The target is a VOC family protein from Verrucomicrobiales, possibly a single domain of a larger chain. The binder is an antibody Fv with a heavy and a light chain, each numbered sequentially rather than by an antibody scheme. Every structure and binding effect described here is predicted by computation, not measured.

Target sequence: MDRKPQLKNVNWIDMIVRDPDKVSSFYTDVIGMTREPVKEDEEHTSYSLHDDTGEEVLGICDEGVFPDWVQGWLPYIDIDDFETRIAKVVESGGEIIKSMTMDYNWKGQRMCLVRDPSGAPIMLCESNPKP

Starting binder: VH: EVQLQQSGAELVKPGASVKLSCTASGFIGRFDFIHWVKQRPEQGLEWIGRINLFNGKTKYDPKFQGKATITADTSSNTAYLQLSSLTSEDTAVYYCARNYSMRYWGQGTTLTVSS VL: DIVLTQSQKFMSTSVGDRVSVTCKASQNVDVYLAWYQQKPGQSPKALIYSSSNRYSGVPDRFTGSGSGTDFTLTISNVQSEDLAEYFCQQQLSWLNTFGGGTKLEIK

Co-folded model of the target and the binder:
């Protein structure tokens, strides 16, 4: 029985790792994805993974590009009421790792990298739907 | 669904500057690039440069250094291509393309530089 | 700088034929080569990434192959809607470069 994920707000998922070549090869070999290199800068190559239809589905990202981020799986989750919800993170048992409201000025959405009370990382993204 | 909407056609005089826009919608993630590509009439595609929408970093073909400036607006998912000191050689269709691999393309903006 | 050469600027074929568009890189680009289709009056459309992988919605009759310096886009069972210009593009270098293009005419 096939089941689709029920998380409406998850826009994207990346994996932040030390060795993107080795890690992306695991997903190509084990799952049958295909990969495409992404030269993020002169020193760092990450990989975009595609499913069997050719759709891009996952980023295997070099941690060295943003060394103050996290390692592991990182879902991007849209939230409304951004300031109010970010203000609740710490009082709800979470941790703010990096606010990008001052440092991100290119996507039109603010982002905040947090850990939940279990230590799991999440990128909270300002919802920016324009009808 | 990923969409790119480019600004309308421009008719400008030599020596002027112009700023073309490309508004993106759809998925996000760390590999969110906007590329700009020039196509002169009856000619091929020339990559101008790109901006990483995630961190604001740009890369340019050296041939366009000083001619082209790529920027993005913090509030609107819009990338811009500014072209300075326009000449007839700048008459072309300008495309934006999104993703590292240029999977998604805008409809193109025609720039005509004429006295 | 990586130069991509598409040695044939024009090719003519008929519906139902098989045609091959070639692209030669001046340096080894491994498999990091893409193919684009541009129909008259339209924007480029991405067909192939990493030499041989089709994007979603690209018909099976489009097949990419090659590695290193020599790459081929093969169109089997050519259809009238395949009238277009075809461009290769290398993705190994941050300085993205396109081939000069090959215009395919359908008789």
């Amino acid at each position: 029985m096939d089941r689709k994920p029920q998380l409406k707000n998850v826009n994207w998922i990346d994996m932040i790792v030390r060795d993107p070549d080795k890690v992306s090869s695991f997903y190509t070999d084990v799952i049958g994805m295909t990969r495409e290199p992404v030269k993020e800068d002169e020193e760092h190559t990450s990989y975009s993974l595609h499913d069997d239809t050719g759709e891009e589905v996952l980023g295997i990202c070099d941690e060295g590009v943003f060394p103050d981020w996290v390692q592991g799986w990182l879902p991007y989750i849209d939230i409304d009421d951004f300031e109010t919800r970010i203000a609740k993170v710490v009082e709800s048992g979470g941790e703010i790792i990096k606010s990008m409201t001052m440092d991100y000025n290119w996507k039109g959405q603010r982002m905040c990298l947090v850990r939940d009370p279990s230590g799991a990382p999440i990128m909270l993204c300002e919802s920016n739907p324009k009808p | 669904e990923v969409q790119l909407q480019q600004s309308g056609a421009e008719l400008v005089k030599p020596g002027a500057s112009v700023k073309l826009s490309c508004t993106a919608s759809g998925f996000i993630g760390r590999f969110d690039f906007i590329h700009w590509v020039k196509q002169r009439p009856e000619q091929g595609l020339e990559w101008i440069g790109r901006i990483n929408l995630f961190n604001g970093k740009t890369k340019y073909d050296p041939k366009f250094q000083g001619k082209a400036t790529i920027t993005a607006d913090t509030s609107s998912n819009t990338a811009y291509l500014q072209l300075s000191s326009l000449t007839s050689e700048d008459t072309a269709v300008y495309y934006c393309a999104r993703n590292y691999s240029m999977r998604y393309w805008g409809q193109g903006t025609t720039l005509t530089v004429s006295s | 700088d990586i130069v991509l050469t598409q040695s044939q600027k024009f090719m003519s074929t008929s519906v139902g034929d098989r045609v091959s568009v070639t692209c030669k890189a001046s340096q080894n680009v491994d498999v990091y080569l893409a193919w684009y289709q541009q129909k008259p009056g339209q924007s480029p459309k991405a067909l192939i990434y990493s030499s041989s992988n089709r994007y979603s919605g690209v018909p099976d009759r489009f097949t990419g192959s090659g590695s290193g310096t020599d790459f081929t886009l093969t169109i089997s069972n050519v259809q009238s809607e395949d009238l277009a210009e075809y461009f290769c593009q290398q993705q190994l270098s941050w300085l993205n470069t396109f081939g000069g293009g090959t215009k395919l005419e359908i008789k």

The site centres on the target's stretch from Thr34 to Glu42, with the acidic Glu55 and Glu56 and the aromatic Phe66, Trp69 and Tyr76 also involved. Each candidate is compared with the reference, the best design so far, which at first is the starting binder.

Gain, loss or no change from isoleucine in place of heavy Phe54? A predicted loss. In CDR-H2, the phenylalanine rests against the target's Trp69, Tyr76 and Met111, whereas isoleucine only grazes Asp103 and Tyr104. The smaller, branched side chain probably cannot fill this aromatic patch.

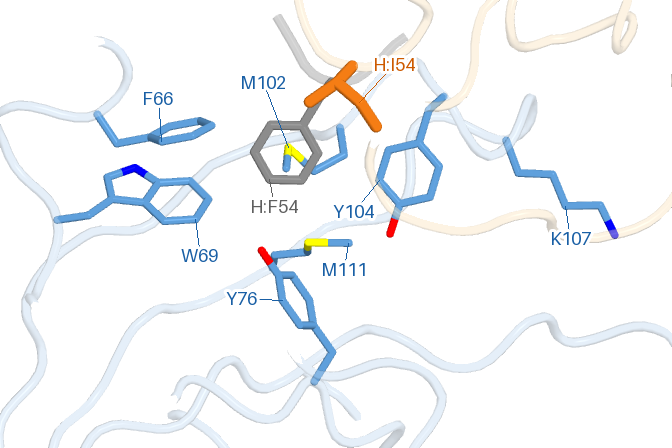
Isoleucine in place of heavy Phe54 near target Trp69, Tyr76 and Met111, with the old side chain gray, the new one orange and target residues blue. Throughout, dashed lines are the polar contacts of just the one model drawn; some don't hold up in repeat predictions, and the text doesn't count them.

Is complex formation favoured or disfavoured by proline in place of heavy Phe31? Neither, in the prediction. This CDR-H1 ring lies across a broad target surface including Val38, Glu40, Tyr47 and Cys61, and proline keeps only Val38. Heavy Ala24 picks up target Trp106, but the contacts do not really explain why so much packing is dispensable.

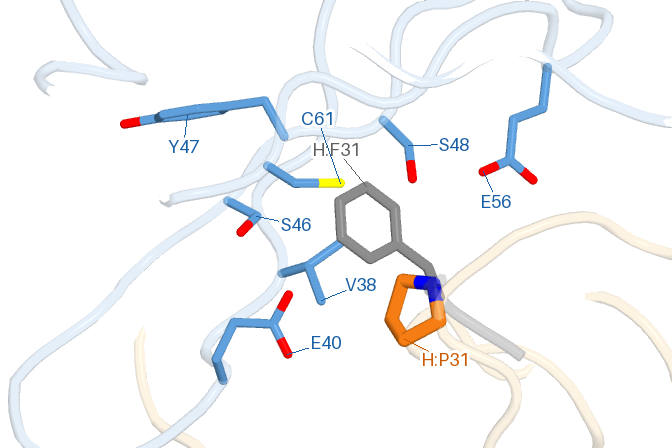
Proline in place of heavy Phe31, with target Val38, Glu40, Tyr47 and Cys61.

Is leucine in place of heavy Gly56 worth having? Not for binding, where no change is expected. Neither residue makes lasting contact with the target from this CDR-H2 position, so the added hydrophobic bulk appears to have nothing to bury itself against.

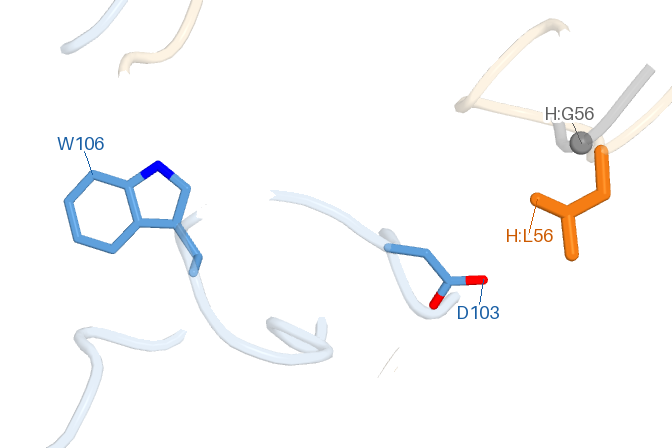
Leucine in place of heavy Gly56, with target Asp103 and Trp106.

True or false: threonine in place of heavy Ile28 makes a weaker binder. False; predicted binding barely shifts. The isoleucine in CDR-H1 only brushes target Trp12, and threonine only brushes target Glu56. There seems to be little here to lose.

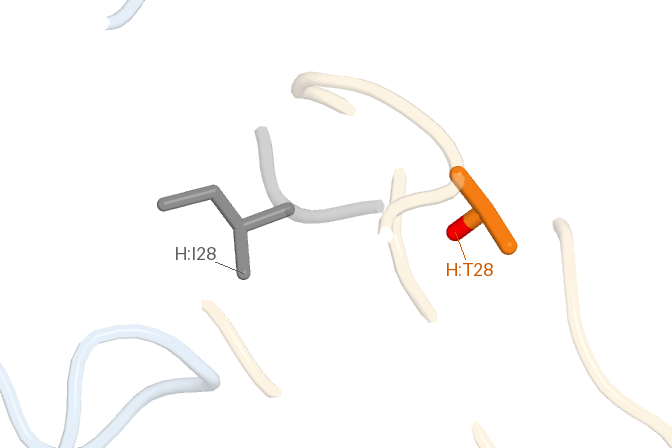
Threonine in place of heavy Ile28, with the old binder laid onto the new pose and no target residue near enough to draw.

What does arginine in place of light Ser50 do to the complex? It is predicted to weaken it. The small CDR-L2 serine hydrogen-bonds to the backbone of target Arg35. Arginine instead leans on target Thr34 and Glu36 without forming a salt bridge, and the hydrogen bonds those residues had with light Tyr49 and heavy Ser101 disappear. Its bulk probably disturbs a close polar fit.

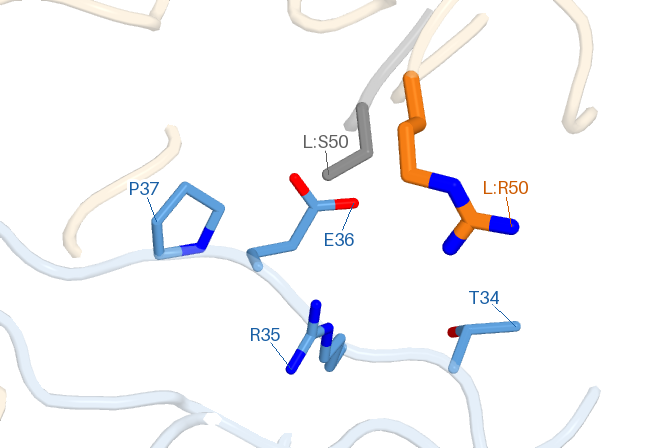
Arginine in place of light Ser50, with target Thr34, Arg35 and Glu36.

Gain, loss or no change from glutamate in place of heavy Ile28, lysine in place of heavy Arg30, and tyrosines in place of heavy Arg50 and Phe54? A large predicted loss, with no reliable pose. In the reference, heavy Arg30 pairs with target Glu40, heavy Arg50 bonds to the backbone of target Lys39, and heavy Phe54 fills the aromatic patch. Removing positive charge and adding negative may suit this acidic site poorly, but no single change can be blamed.

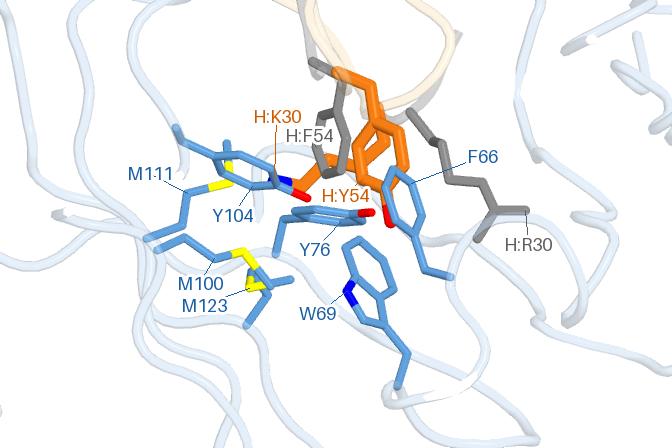
Lysine in place of heavy Arg30 and tyrosine in place of heavy Phe54, laid onto the earlier pose near target Phe66, Trp69 and Tyr76.

Is complex formation favoured or disfavoured by tryptophan in place of heavy Asp32? Favoured, by prediction, and this candidate becomes the reference. The CDR-H1 aspartate has no stable partner, while tryptophan packs against target Tyr76. Trading a negative charge for a large ring plausibly suits an acidic, aromatic surface. The pose also shifts: heavy Phe31 leaves target Val38, heavy Arg50 gains a bond to the backbone of target Glu40, and light Tyr55 bonds to target Glu36.

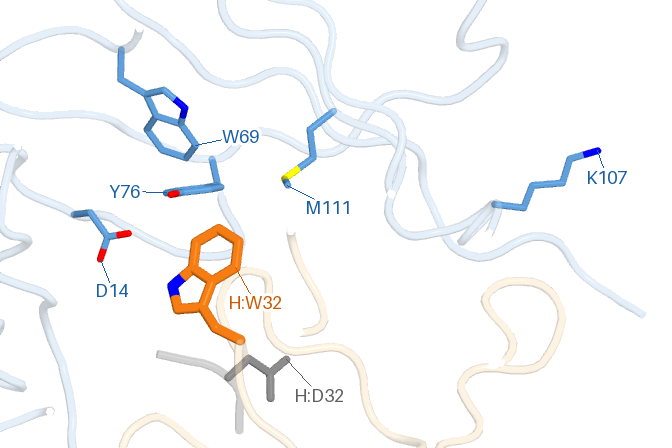
Tryptophan in place of heavy Asp32, with target Asp14, Trp69 and Tyr76.

Is glutamate in place of light Tyr49 worth having? Probably not; binding is predicted to fall sharply, and no dependable pose emerges. This framework tyrosine hydrogen-bonds to target Thr34 and lies against Arg35, Glu36 and His50. Glutamate gives up the ring and would bring a negative charge close to target Glu36.

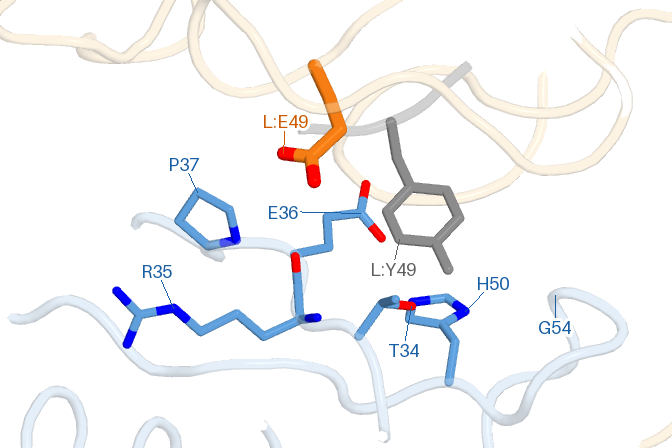
Glutamate in place of light Tyr49, with target Thr34, Arg35, Glu36 and His50.

True or false: glutamate in place of heavy Gly29 makes a weaker binder. True, according to the prediction. Glycine skims target Asn11 and Trp12, glutamate skims Trp12 and Tyr104, and heavy Ala72 loses touch with target Trp106. These faint contacts explain little, though CDR-H1 may need glycine's flexibility or tolerate the charge poorly.

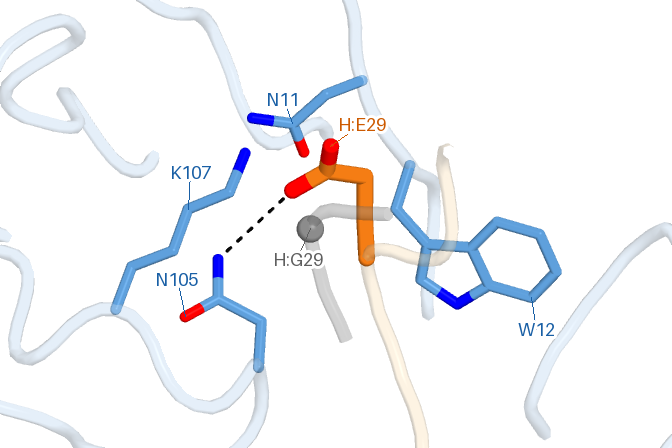
Glutamate in place of heavy Gly29, with target Asn11 and Trp12.

What does arginine in place of heavy Asn99 do to the complex? It is predicted to strengthen it, and the change joins heavy Trp32 in the reference. The CDR-H3 asparagine hydrogen-bonds to target Glu56, whereas arginine packs along that glutamate and forms a salt bridge with it. With heavy Arg103 already paired to target Glu55, both neighbouring acids now have a positive partner, which likely accounts for the gain.

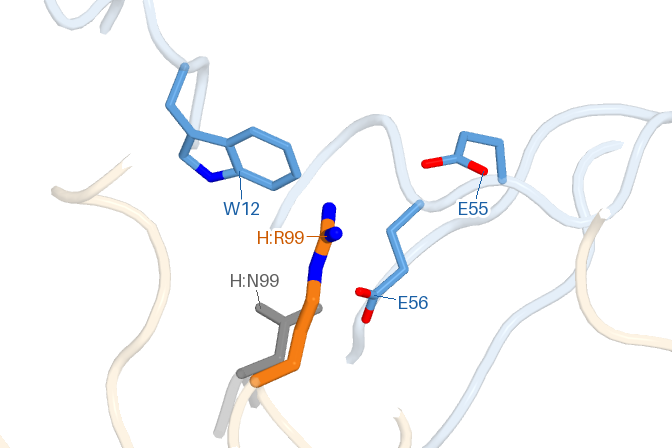
Arginine in place of heavy Asn99, with target Trp12, Glu55 and Glu56.

Gain, loss or no change from asparagine in place of heavy Tyr100? No change is predicted. In the current pose this CDR-H3 tyrosine hydrogen-bonds to target Trp12 and Asp14 and touches Val38 and Ser48. Asparagine retains only Val38, so the contacts alone would suggest a cost that does not appear.

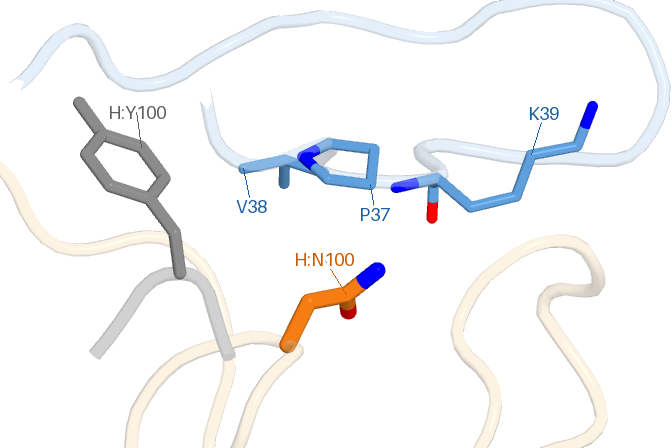
Asparagine in place of heavy Tyr100, with the old binder laid onto the new pose near target Pro37, Val38 and Lys39.

Is complex formation favoured or disfavoured by arginine in place of light Tyr49? Strongly disfavoured, in the model. Arginine keeps the hydrogen bond to target Thr34 and the contact with His50, but loses the packing along Thr34, Arg35 and Glu36. The pose moves, and light Tyr55 no longer bonds to target Glu36. Since both charges fare badly here, the flat ring is probably what matters.

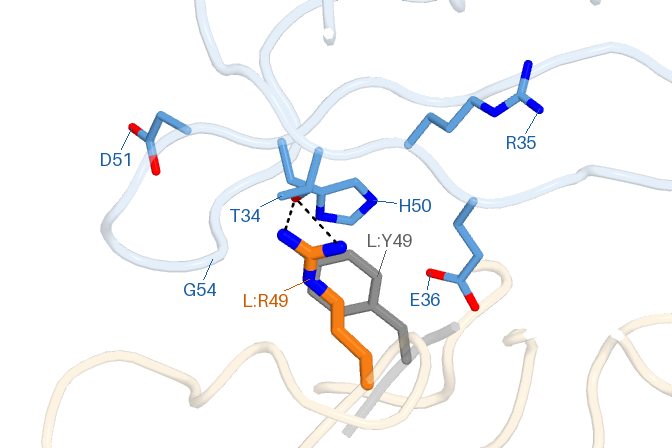
Arginine in place of light Tyr49, with target Thr34, Arg35, Glu36 and His50.

Is histidine in place of light Ser56 worth having? Not for binding, which is expected to stay level. Both residues touch target Glu55 and bond backbone to backbone with Gly54, while the side-chain hydrogen bond moves from Glu55 to Thr53. This CDR-L2 position seems simply to exchange one polar contact for another.

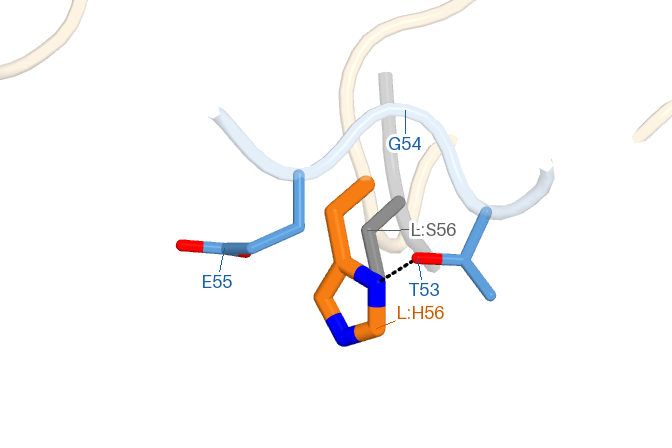
Histidine in place of light Ser56, with target Thr53, Gly54 and Glu55.

True or false: valine in place of heavy Gly26, histidine in place of heavy Lys59, asparagine in place of heavy Arg103 and aspartate in place of light Tyr49 together make a weaker binder. True; predicted binding is far weaker, and the pose is unresolved. In the reference, heavy Gly26 grazes target Trp106 and heavy Lys59 touches target Asp41. The candidate removes both the charge pairing with target Glu55 and the light Tyr49 ring. Earlier results make the ring a suspect, though the effects cannot be separated.

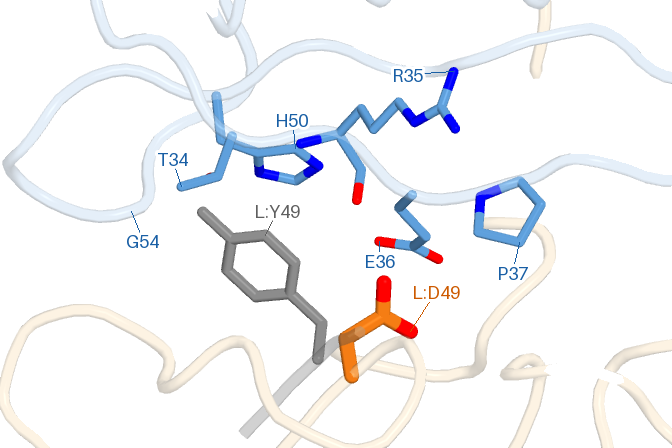
Aspartate in place of light Tyr49, with target Thr34, Arg35, Glu36 and His50.

What do asparagine in place of heavy Tyr100, serine in place of light Val31, tryptophan in place of light Tyr32 and valine in place of light Trp94 do to the complex? They are predicted to strengthen it, and all four enter the reference. Heavy Asn100 now bonds to the backbone of target Pro37 and touches Glu36 and Val38. In CDR-L1, light Trp32 trades a hydrogen bond to target Arg35 for wider packing over Arg35, Pro37 and Tyr47, while position 31 stays out of contact.

In CDR-L3, light Val94 still meets target Lys39, Asp41 and Glu42, but without the old hydrogen bond to Glu42. The asparagine was neutral alone, so the light chain changes or the combination probably supply the gain.

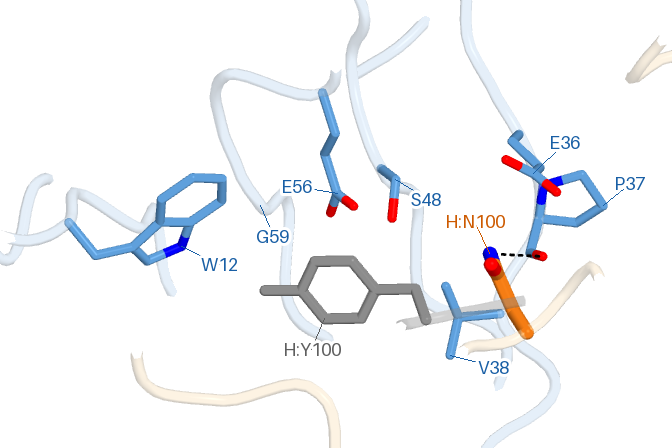
Asparagine in place of heavy Tyr100, with target Glu36, Pro37 and Val38.

Gain, loss or no change from isoleucine in place of heavy Phe27, lysines in place of heavy Ser101 and Arg103, and serine in place of light Tyr55? A predicted loss. Heavy Ile27 lacks the ring's packing against target Asn105 and Trp106. Target Glu36 loses its hydrogen bonds from both heavy Ser101 and light Tyr55, although heavy Lys103 preserves the salt bridge to target Glu55. Any of the losses could contribute.

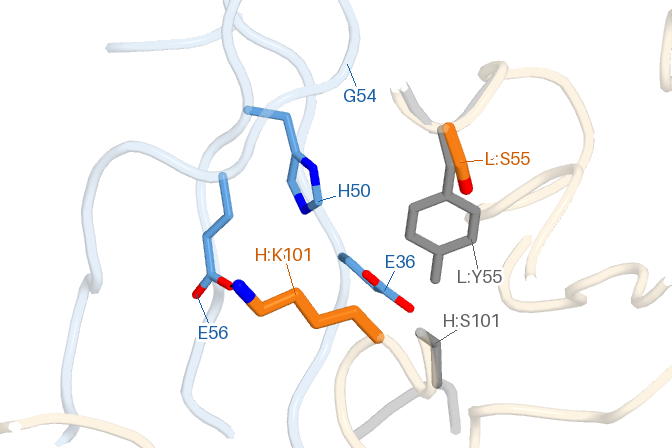
Serine in place of light Tyr55 and lysine in place of heavy Ser101, with target Glu36, His50 and Glu56.

Is complex formation favoured or disfavoured by proline in place of heavy Phe31 in the present reference? Neither; it is predicted to be unaffected. The ring now touches only target Glu56, and proline makes no lasting contact. Having tolerated proline in two different poses, this position appears to contribute little.

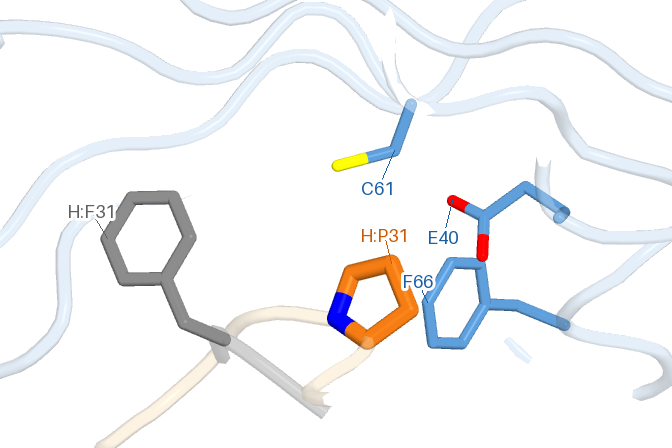
Proline in place of heavy Phe31, with the old binder laid onto the new pose near target Glu40, Cys61 and Phe66.

The best design overall carries heavy Trp32, Arg99 and Asn100 with light Ser31, Trp32 and Val94. It is predicted to bind far better than the starting binder, with moderate confidence in its modelled interface.

Final binder: VH: EVQLQQSGAELVKPGASVKLSCTASGFIGRFWFIHWVKQRPEQGLEWIGRINLFNGKTKYDPKFQGKATITADTSSNTAYLQLSSLTSEDTAVYYCARRNSMRYWGQGTTLTVSS VL: DIVLTQSQKFMSTSVGDRVSVTCKASQNVDSWLAWYQQKPGQSPKALIYSSSNRYSGVPDRFTGSGSGTDFTLTISNVQSEDLAEYFCQQQLSVLNTFGGGTKLEIK

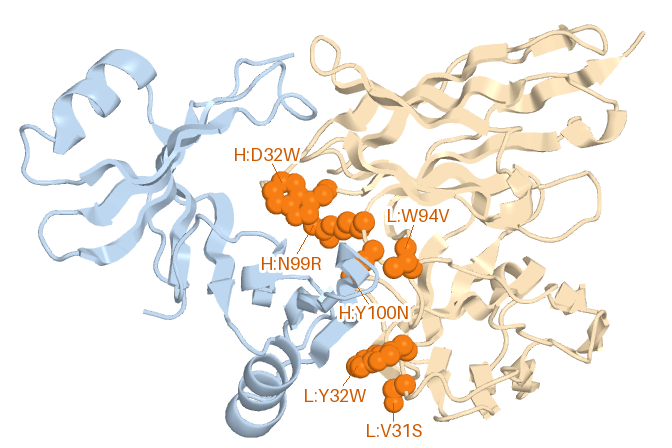
The whole final complex, with the target pale blue, the binder pale orange and side chains that differ from the start as orange spheres.

What does this target want from a binder? The predictions favour aromatic rings at heavy 32 and 54, which finally rest against the target's Phe66, Trp69 and Met102, and tyrosine at light 49, covering target Thr34 to Glu36 and His50. They favour positive side chains at heavy 99 and 103, opposite target Glu56 and Glu55, and a small hydrogen-bonding residue at light 50. Heavy Phe27, heavy Ser101, light Trp32 and light Tyr55 also look worth keeping, though they were tested only in groups.

Heavy 31, 56 and 100 and light 56 appear more forgiving. The predictions argue against charge at light 49, arginine at light 50, glutamate at heavy 29 and isoleucine at heavy 54. Positive charge seems to help this acidic site where it reaches a partner without displacing a ring or a close hydrogen bond.